# A nanobody against a LuxR-related regulator

The nanobody covers a surface made of an extended, highly charged N-terminal segment, a short loop between helices, and the helical faces beside that loop. This surface belongs to a LuxR C-terminal-related transcriptional regulator from Cytophagales. All structures and binding outcomes described here come from computation, and none has been measured.

Target sequence: MRKIKEEVVLTSREKEVLGLILKEFTAREIADKLFIAQSTVETHRKNLIHKTGVRNTMGLVKYGVEHGF

Starting nanobody: QVQLVESGGGSVQAGGSLRLSCAASGYVAGIFSMAWFRQAPGKGDERVAVIRSGSGYPNYADSVKGRFTISQDNAKNTVYLQMNSLKPEDTALYYCASRERYNVELDFDNWGQGTQVTVSS

Modelled complex:
């Protein structure tokens, strides 16, 4: 059986947001750290979910741990 | 469980066209994305095209951009690969795969047996 993964291309901002989610920062704290609007953080989180196909933020945490973020 | 069956392979001369079909059955509601891969003689697996089942958004390998189009018919649970301007280097076993929703490892979970495409000069 083949073991091939779907390639997911994350932007630099999406990677930064994911890394901060794994450090358990809130969306507001992430926005402050990255000097962007909280709504922009939420957009990155939604894009992360859409690109990876995970269910929710808990799924993003599992994804980040699995892929070494 | 998902079963995938490819069809539409065959032989064509360079410059020709073929359309491949991949029919999915079983637990199709759980499919997040479907993909076409190919394996040419003596080469490893090459990712050709991927489509997200929800949005229909496609992705292509650089080698096939502008020539191949992946599409879906959700009513038939079928994904297509329209291959135009075929070249001898497109000769390969073409097979489809699917990835289930919520697979955090991103593994393609299900694989078809493949359909042969041969492009002669």
């Amino acid at each position: 059986m083949r073991k091939i993964k779907e390639e997911v291309v994350l932007t630099s901002r999406e990677k930064e947001v994911l890394g901060l989610i794994l450090k358990e920062f809130t969306a507001r704290e992430i926005a402050d750290k990255l000097f962007i609007a909280q709504s922009t953080v939420e957009t990155h989180r939604k894009n992360l979910i859409h690109k990876t196909g995970v269910r929710n933020t808990m799924g993003l945490v599992k994804y980040g741990v699995e892929h070494g973020f | 469980q998902v079963q995938l069956v490819e069809s539409g392979g065959g032989s064509v001369q360079a410059g020709g066209s073929l359309r491949l079909s991949c029919a999915a059955s079983g637990y199709v509601a759980g499919i997040f994305s479907m993909a076409w891969f190919r394996q040419a003689p003596g080469k490893g697996d090459e990712r050709v095209a991927v489509i997200r089942s929800g949005s229909g958004y496609p992705n292509y390998a650089d080698s096939v951009k502008g020539r191949f189009t992946i599409s879906q018919d959700n009513a038939k649970n079928t994904v297509y690969l329209q291959m135009n301007s075929l070249k001898p280097e497109d000769t390969a076993l073409y097979y489809c795969a699917s990835r289930e929703r919520y697979n955090v490892e991103l593994d393609f979970d299900n694989w078809g047996q493949g359909t042969q495409v041969t492009v002669s000069s």

Residues are numbered sequentially along each chain, without an antibody numbering scheme. Every mutation is in the binder, and each variant is made from, and compared with, the best design so far, called the incumbent.

## The N-terminal segment and the interhelical loop

The first variant combines F32M and F108L. In CDR1, F32 rests on target G53, while F108 in CDR3 lies along target I4, K5 and E6 and shares a backbone hydrogen bond with I4. The pair ranks far lower than the starting design. No reliable binding pose emerges, perhaps because aliphatic chains cannot replace the flat rings, though either mutation could be responsible.

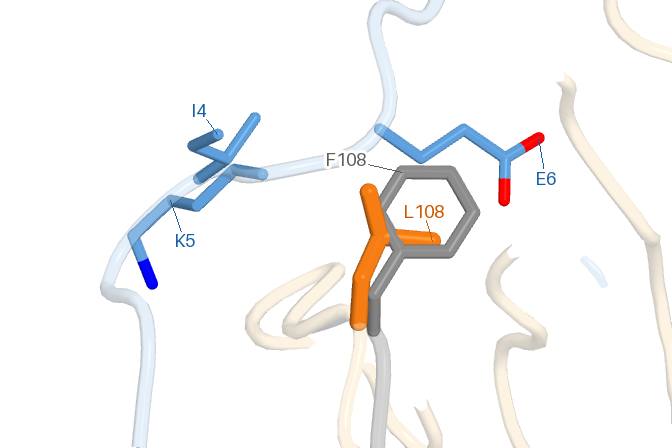
F108L is shown with the old side chain in gray, the new one in orange, and target I4, K5 and E6 in blue. The close-ups each come from a single predicted structure, whose polar contacts are dashed; a bond that most other predictions lack is treated as absent in the text.

E105K and D107A remove two acids from CDR3. E105 sits against the like-charged target E66, and D107 forms salt bridges with target K3 and K5. This variant comes out far behind in the prediction and has no dependable placement. Losing the bridges, or adding a positive charge near the target's lysines, may outweigh any attraction to E66.

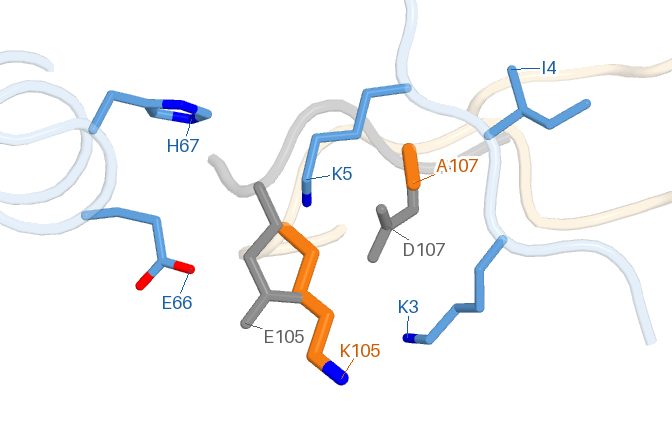
E105K and D107A are overlaid on the incumbent's pose near target K3, K5 and E66.

R52W replaces a CDR2 arginine that hydrogen-bonds to the backbone of target H50 and K51. It ranks much lower, leaving the pose uncertain. Arginine suits the exposed carbonyls at a helix end, and a rigid indole probably cannot reach them in the same way.

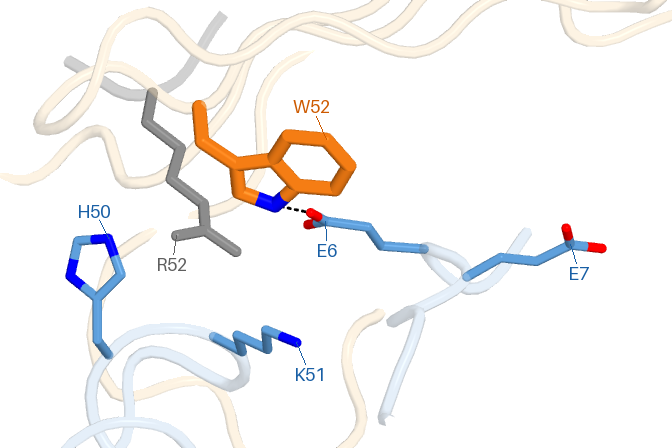
R52W appears with target E6, E7, H50 and K51.

F32H and F108N put polar side chains where phenylalanines meet target G53 and the I4 to E6 stretch. The prediction places the variant far behind, without a settled complex. Lost hydrophobic contact is a plausible cause, but the two positions again change together.

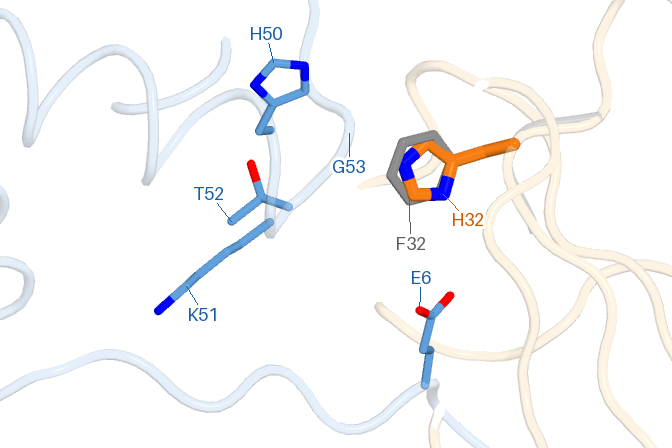
F32H is laid onto the incumbent's pose beside target E6 and H50 to G53.

Y102V changes a CDR3 residue that lies against target V54 and R55 and pairs its backbone with G53. The result is a much lower rank and no trustworthy pose. A short, branched valine may disturb the backbone pairing while offering R55 neither a ring nor a polar partner.

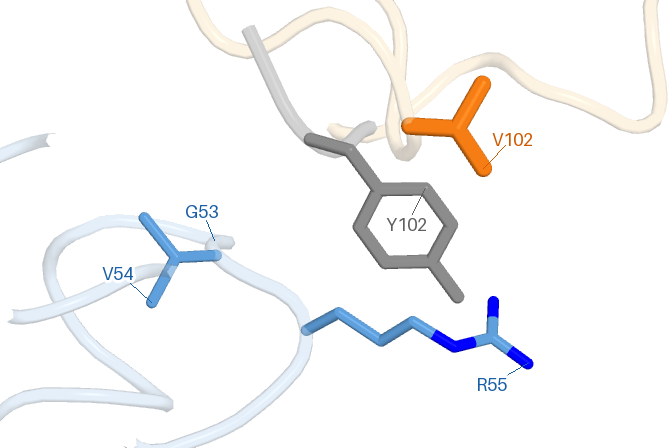
Y102V is superimposed on the incumbent's pose with target G53, V54 and R55.

## CDR3 along the helical face and its borders

E105T, also made in the starting design, replaces the glutamate beside target E66. It ranks higher and becomes the incumbent. Threonine keeps the contact with E66 and the position's backbone hydrogen bond to target K5, so the gain likely comes from relieving charge repulsion.

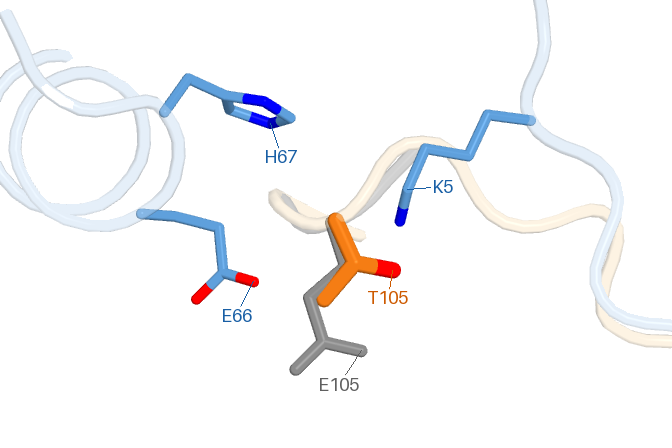
E105T is shown among target K5, E66 and H67.

The next variant carries R101H and D107E. R101 only grazes target G53, while D107 at this stage forms a salt bridge with target K5. The pair comes out ahead in the prediction, and both mutations are carried forward. H101 hydrogen-bonds to the G53 backbone and leans on target R55, while E107 touches K5 without the bridge. Nearby, binder A29 gains a backbone hydrogen bond to R55, and binder Y102 loses its bond to G53. Removing a positive charge near R55 may help, although neither mutation is tested alone.

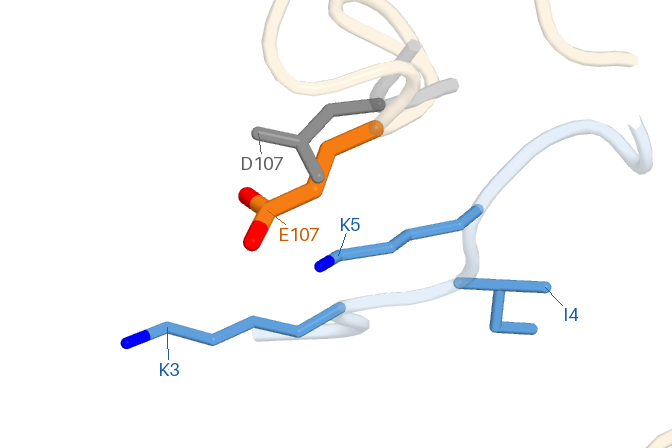
D107E is shown beside target K3, I4 and K5.

H101Q and T105R alter the histidine on target G53 and R55 and a threonine that now merely brushes target K5, E66 and H67. Together they rank far lower. R105 makes a salt bridge with E66, but Q101 scarcely reaches G53, and binder V104 loses its contact with E66 and its backbone bond to H67. The new bridge and bonds gained elsewhere apparently do not repay these losses.

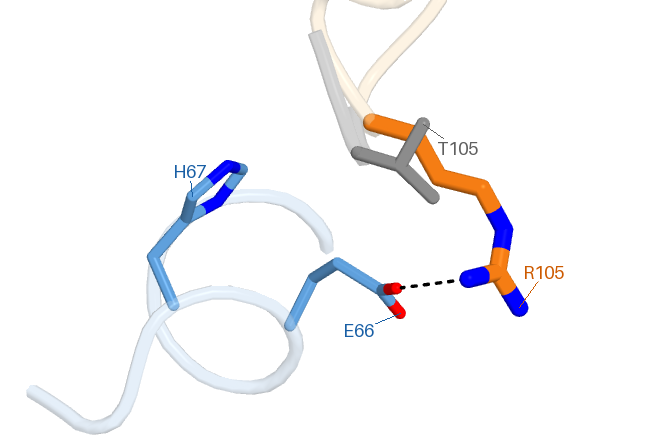
T105R appears next to target E66 and H67.

V104I and L106V reshape two hydrophobic side chains. V104 contacts target K62, Y63 and E66, and L106 nestles among target K5, V8, Y63 and H67. The variant falls far behind in the prediction. I104 retains only K62, V106 no longer reaches V8 or H67, and binder H101 loses its hold on the target loop. This patch seems sensitive to shape, even when each side chain changes by just one carbon.

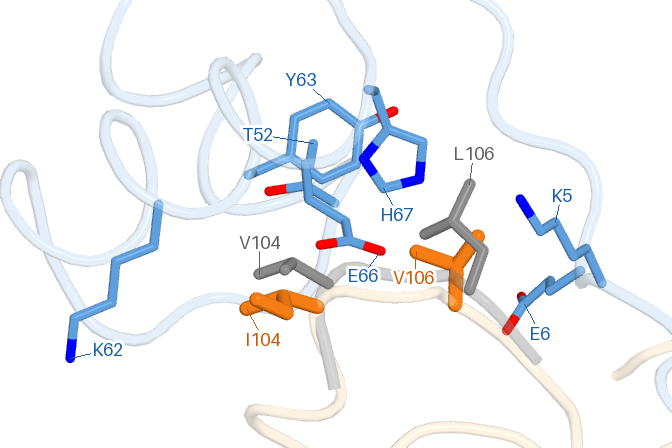
V104I and L106V are shown with target residues including K5, K62, Y63 and H67.

## CDR3 beside target I4 and R55

Y102D and F108Y come together. Y102 by now makes only glancing contact with target K62, while F108 touches target K5 and E6 and pairs its backbone with I4. This variant ranks higher and takes over as incumbent. Y108 keeps those contacts and adds packing against I4, whereas D102 has no consistent partner. Fuller coverage of I4 or a negative charge in the vicinity of target R55 could each contribute.

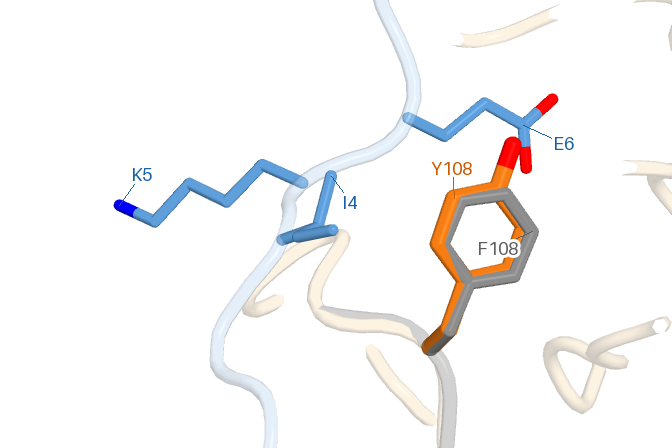
F108Y is shown along target I4, K5 and E6.

H101Y exchanges the histidine that bonds to the backbone of target G53 and rests on R55. The prediction puts it ahead, and it is retained. Y101 lies against both residues without that hydrogen bond, and binder D102 now pairs its backbone with G53 and contacts R55. The larger ring probably helps seat its neighbour on the target loop.

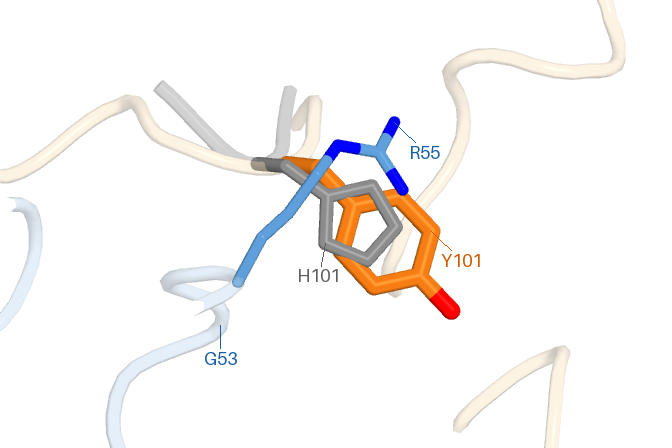
H101Y appears with target G53 and R55.

Y108G removes the ring covering target I4, K5 and E6. The variant ranks far lower. G108 holds no lasting contact, and the nanobody adopts a different pose. Lost packing and a more flexible backbone likely undo the pairing with the N-terminal segment.

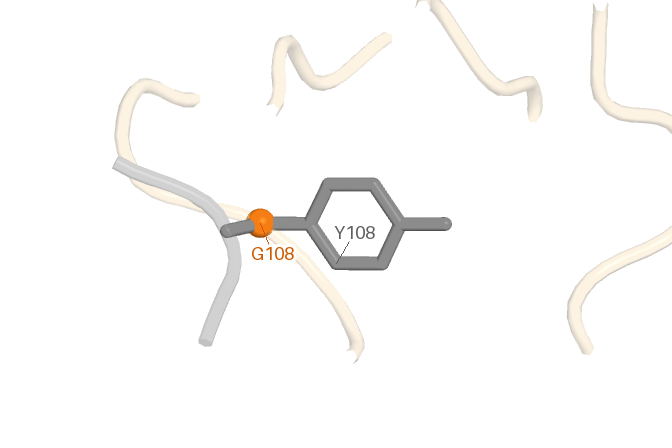
Y108G is shown with the incumbent laid onto the new pose and no target residue close enough to draw.

## Around target E6 and the adjoining loop

F32N and R99Y change a ring that now rests on target H50, T52 and G53, and a CDR3 arginine that forms a salt bridge with target E6 and a hydrogen bond to the T52 backbone. They come out far behind in the prediction, with no convincing pose. Lost packing, a lost charge pair or both may explain it.

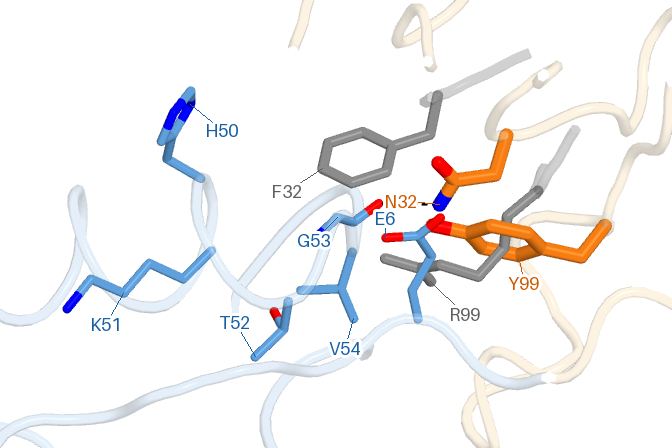
F32N and R99Y are shown with target E6 and H50 to V54.

R99I changes only that arginine, which links target E6 and T52. It ranks much lower, and its placement is unresolved. Isoleucine offers neither a charge nor a side-chain hydrogen bond donor, which suggests that this link matters in itself.

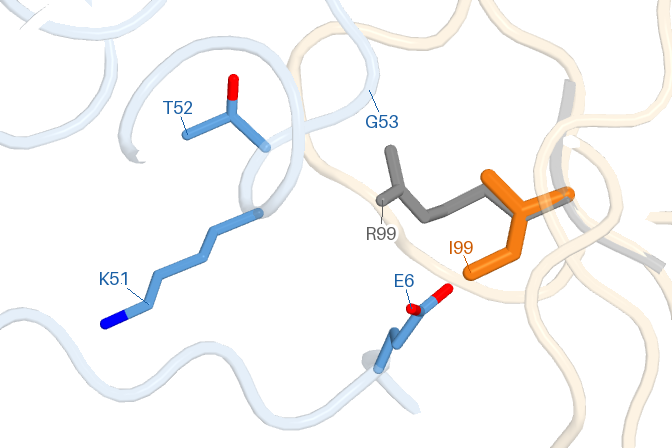
R99I is overlaid on the incumbent's pose near target E6, K51, T52 and G53.

S33E and L106S replace a CDR1 serine that hydrogen-bonds to target E6 and the leucine set among target K5, V8, Y63 and H67. The prediction leaves this pair far behind and yields no firm pose. Glutamate could repel E6, and serine could leave the hydrophobic patch unfilled, but the effects cannot be separated.

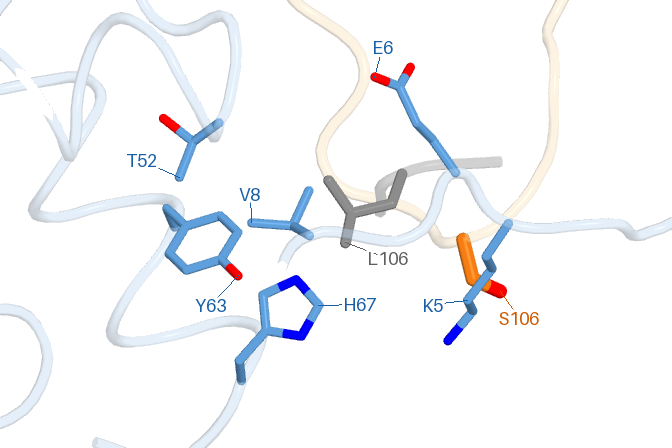
L106S is laid onto the incumbent's pose among target residues including V8, Y63 and H67.

D102Y restores the original tyrosine where aspartate now forms a salt bridge with target R55, bonds to its backbone and pairs with target G53. The reversion ranks far lower. Y102 keeps only the backbone pairing with G53, so with Y101 alongside, the carboxylate's hold on R55 appears important.

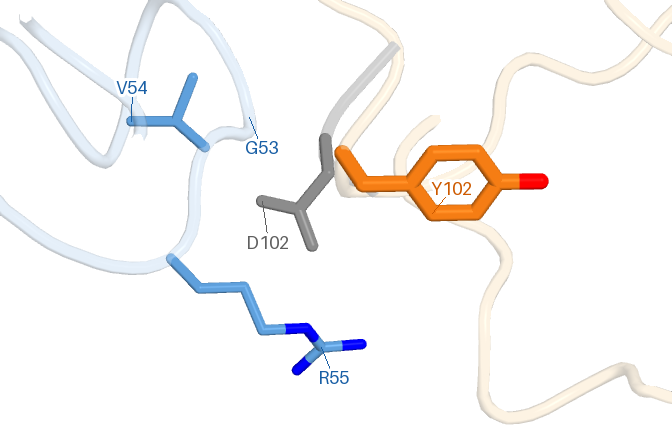
D102Y is shown beside target G53, V54 and R55.

## The whole interface

The best design carries R101Y, Y102D, E105T, D107E and F108Y. It ranks far higher than the starting nanobody, and its interface is predicted with confidence.

Final sequence: QVQLVESGGGSVQAGGSLRLSCAASGYVAGIFSMAWFRQAPGKGDERVAVIRSGSGYPNYADSVKGRFTISQDNAKNTVYLQMNSLKPEDTALYYCASREYDNVTLEYDNWGQGTQVTVSS

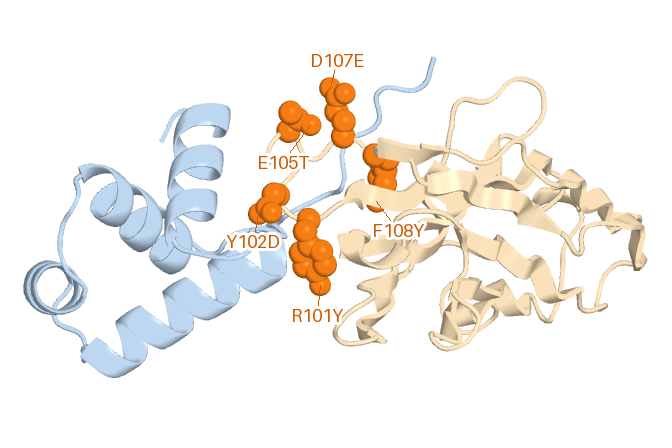
The final complex has the target in pale blue, the binder in pale orange, and the side chains that differ from the start as orange spheres.

Along the target's N-terminal segment, the predictions favor backbone pairing by binder residues 106 and 108, with an aromatic ring at 108. Target E6 is best met by binder R99, with the small, polar S33 also bonding to it. Framework residues F37, D45, R47, Y95 and W111 cover target R2, I4 and E7, although no variant tests them.

At the interhelical loop, the favored binder has tyrosine at 101 and aspartate at 102 against target G53 and R55, and keeps F32 nearby. On the helical face it keeps the closely fitting V104 and L106, with a small neutral residue at 105 near target E66. The evidence for binder positions 32, 33, 104, 106 and 107 comes only from paired mutations.

The predictions argue against tryptophan at binder position 52, isoleucine at 99, valine or a return to tyrosine at 102, glutamate at 105 and glycine at 108. Both variants with a positive charge at 105 also rank far lower, each with a second mutation, so a new salt bridge is best judged together with the contacts lost around it.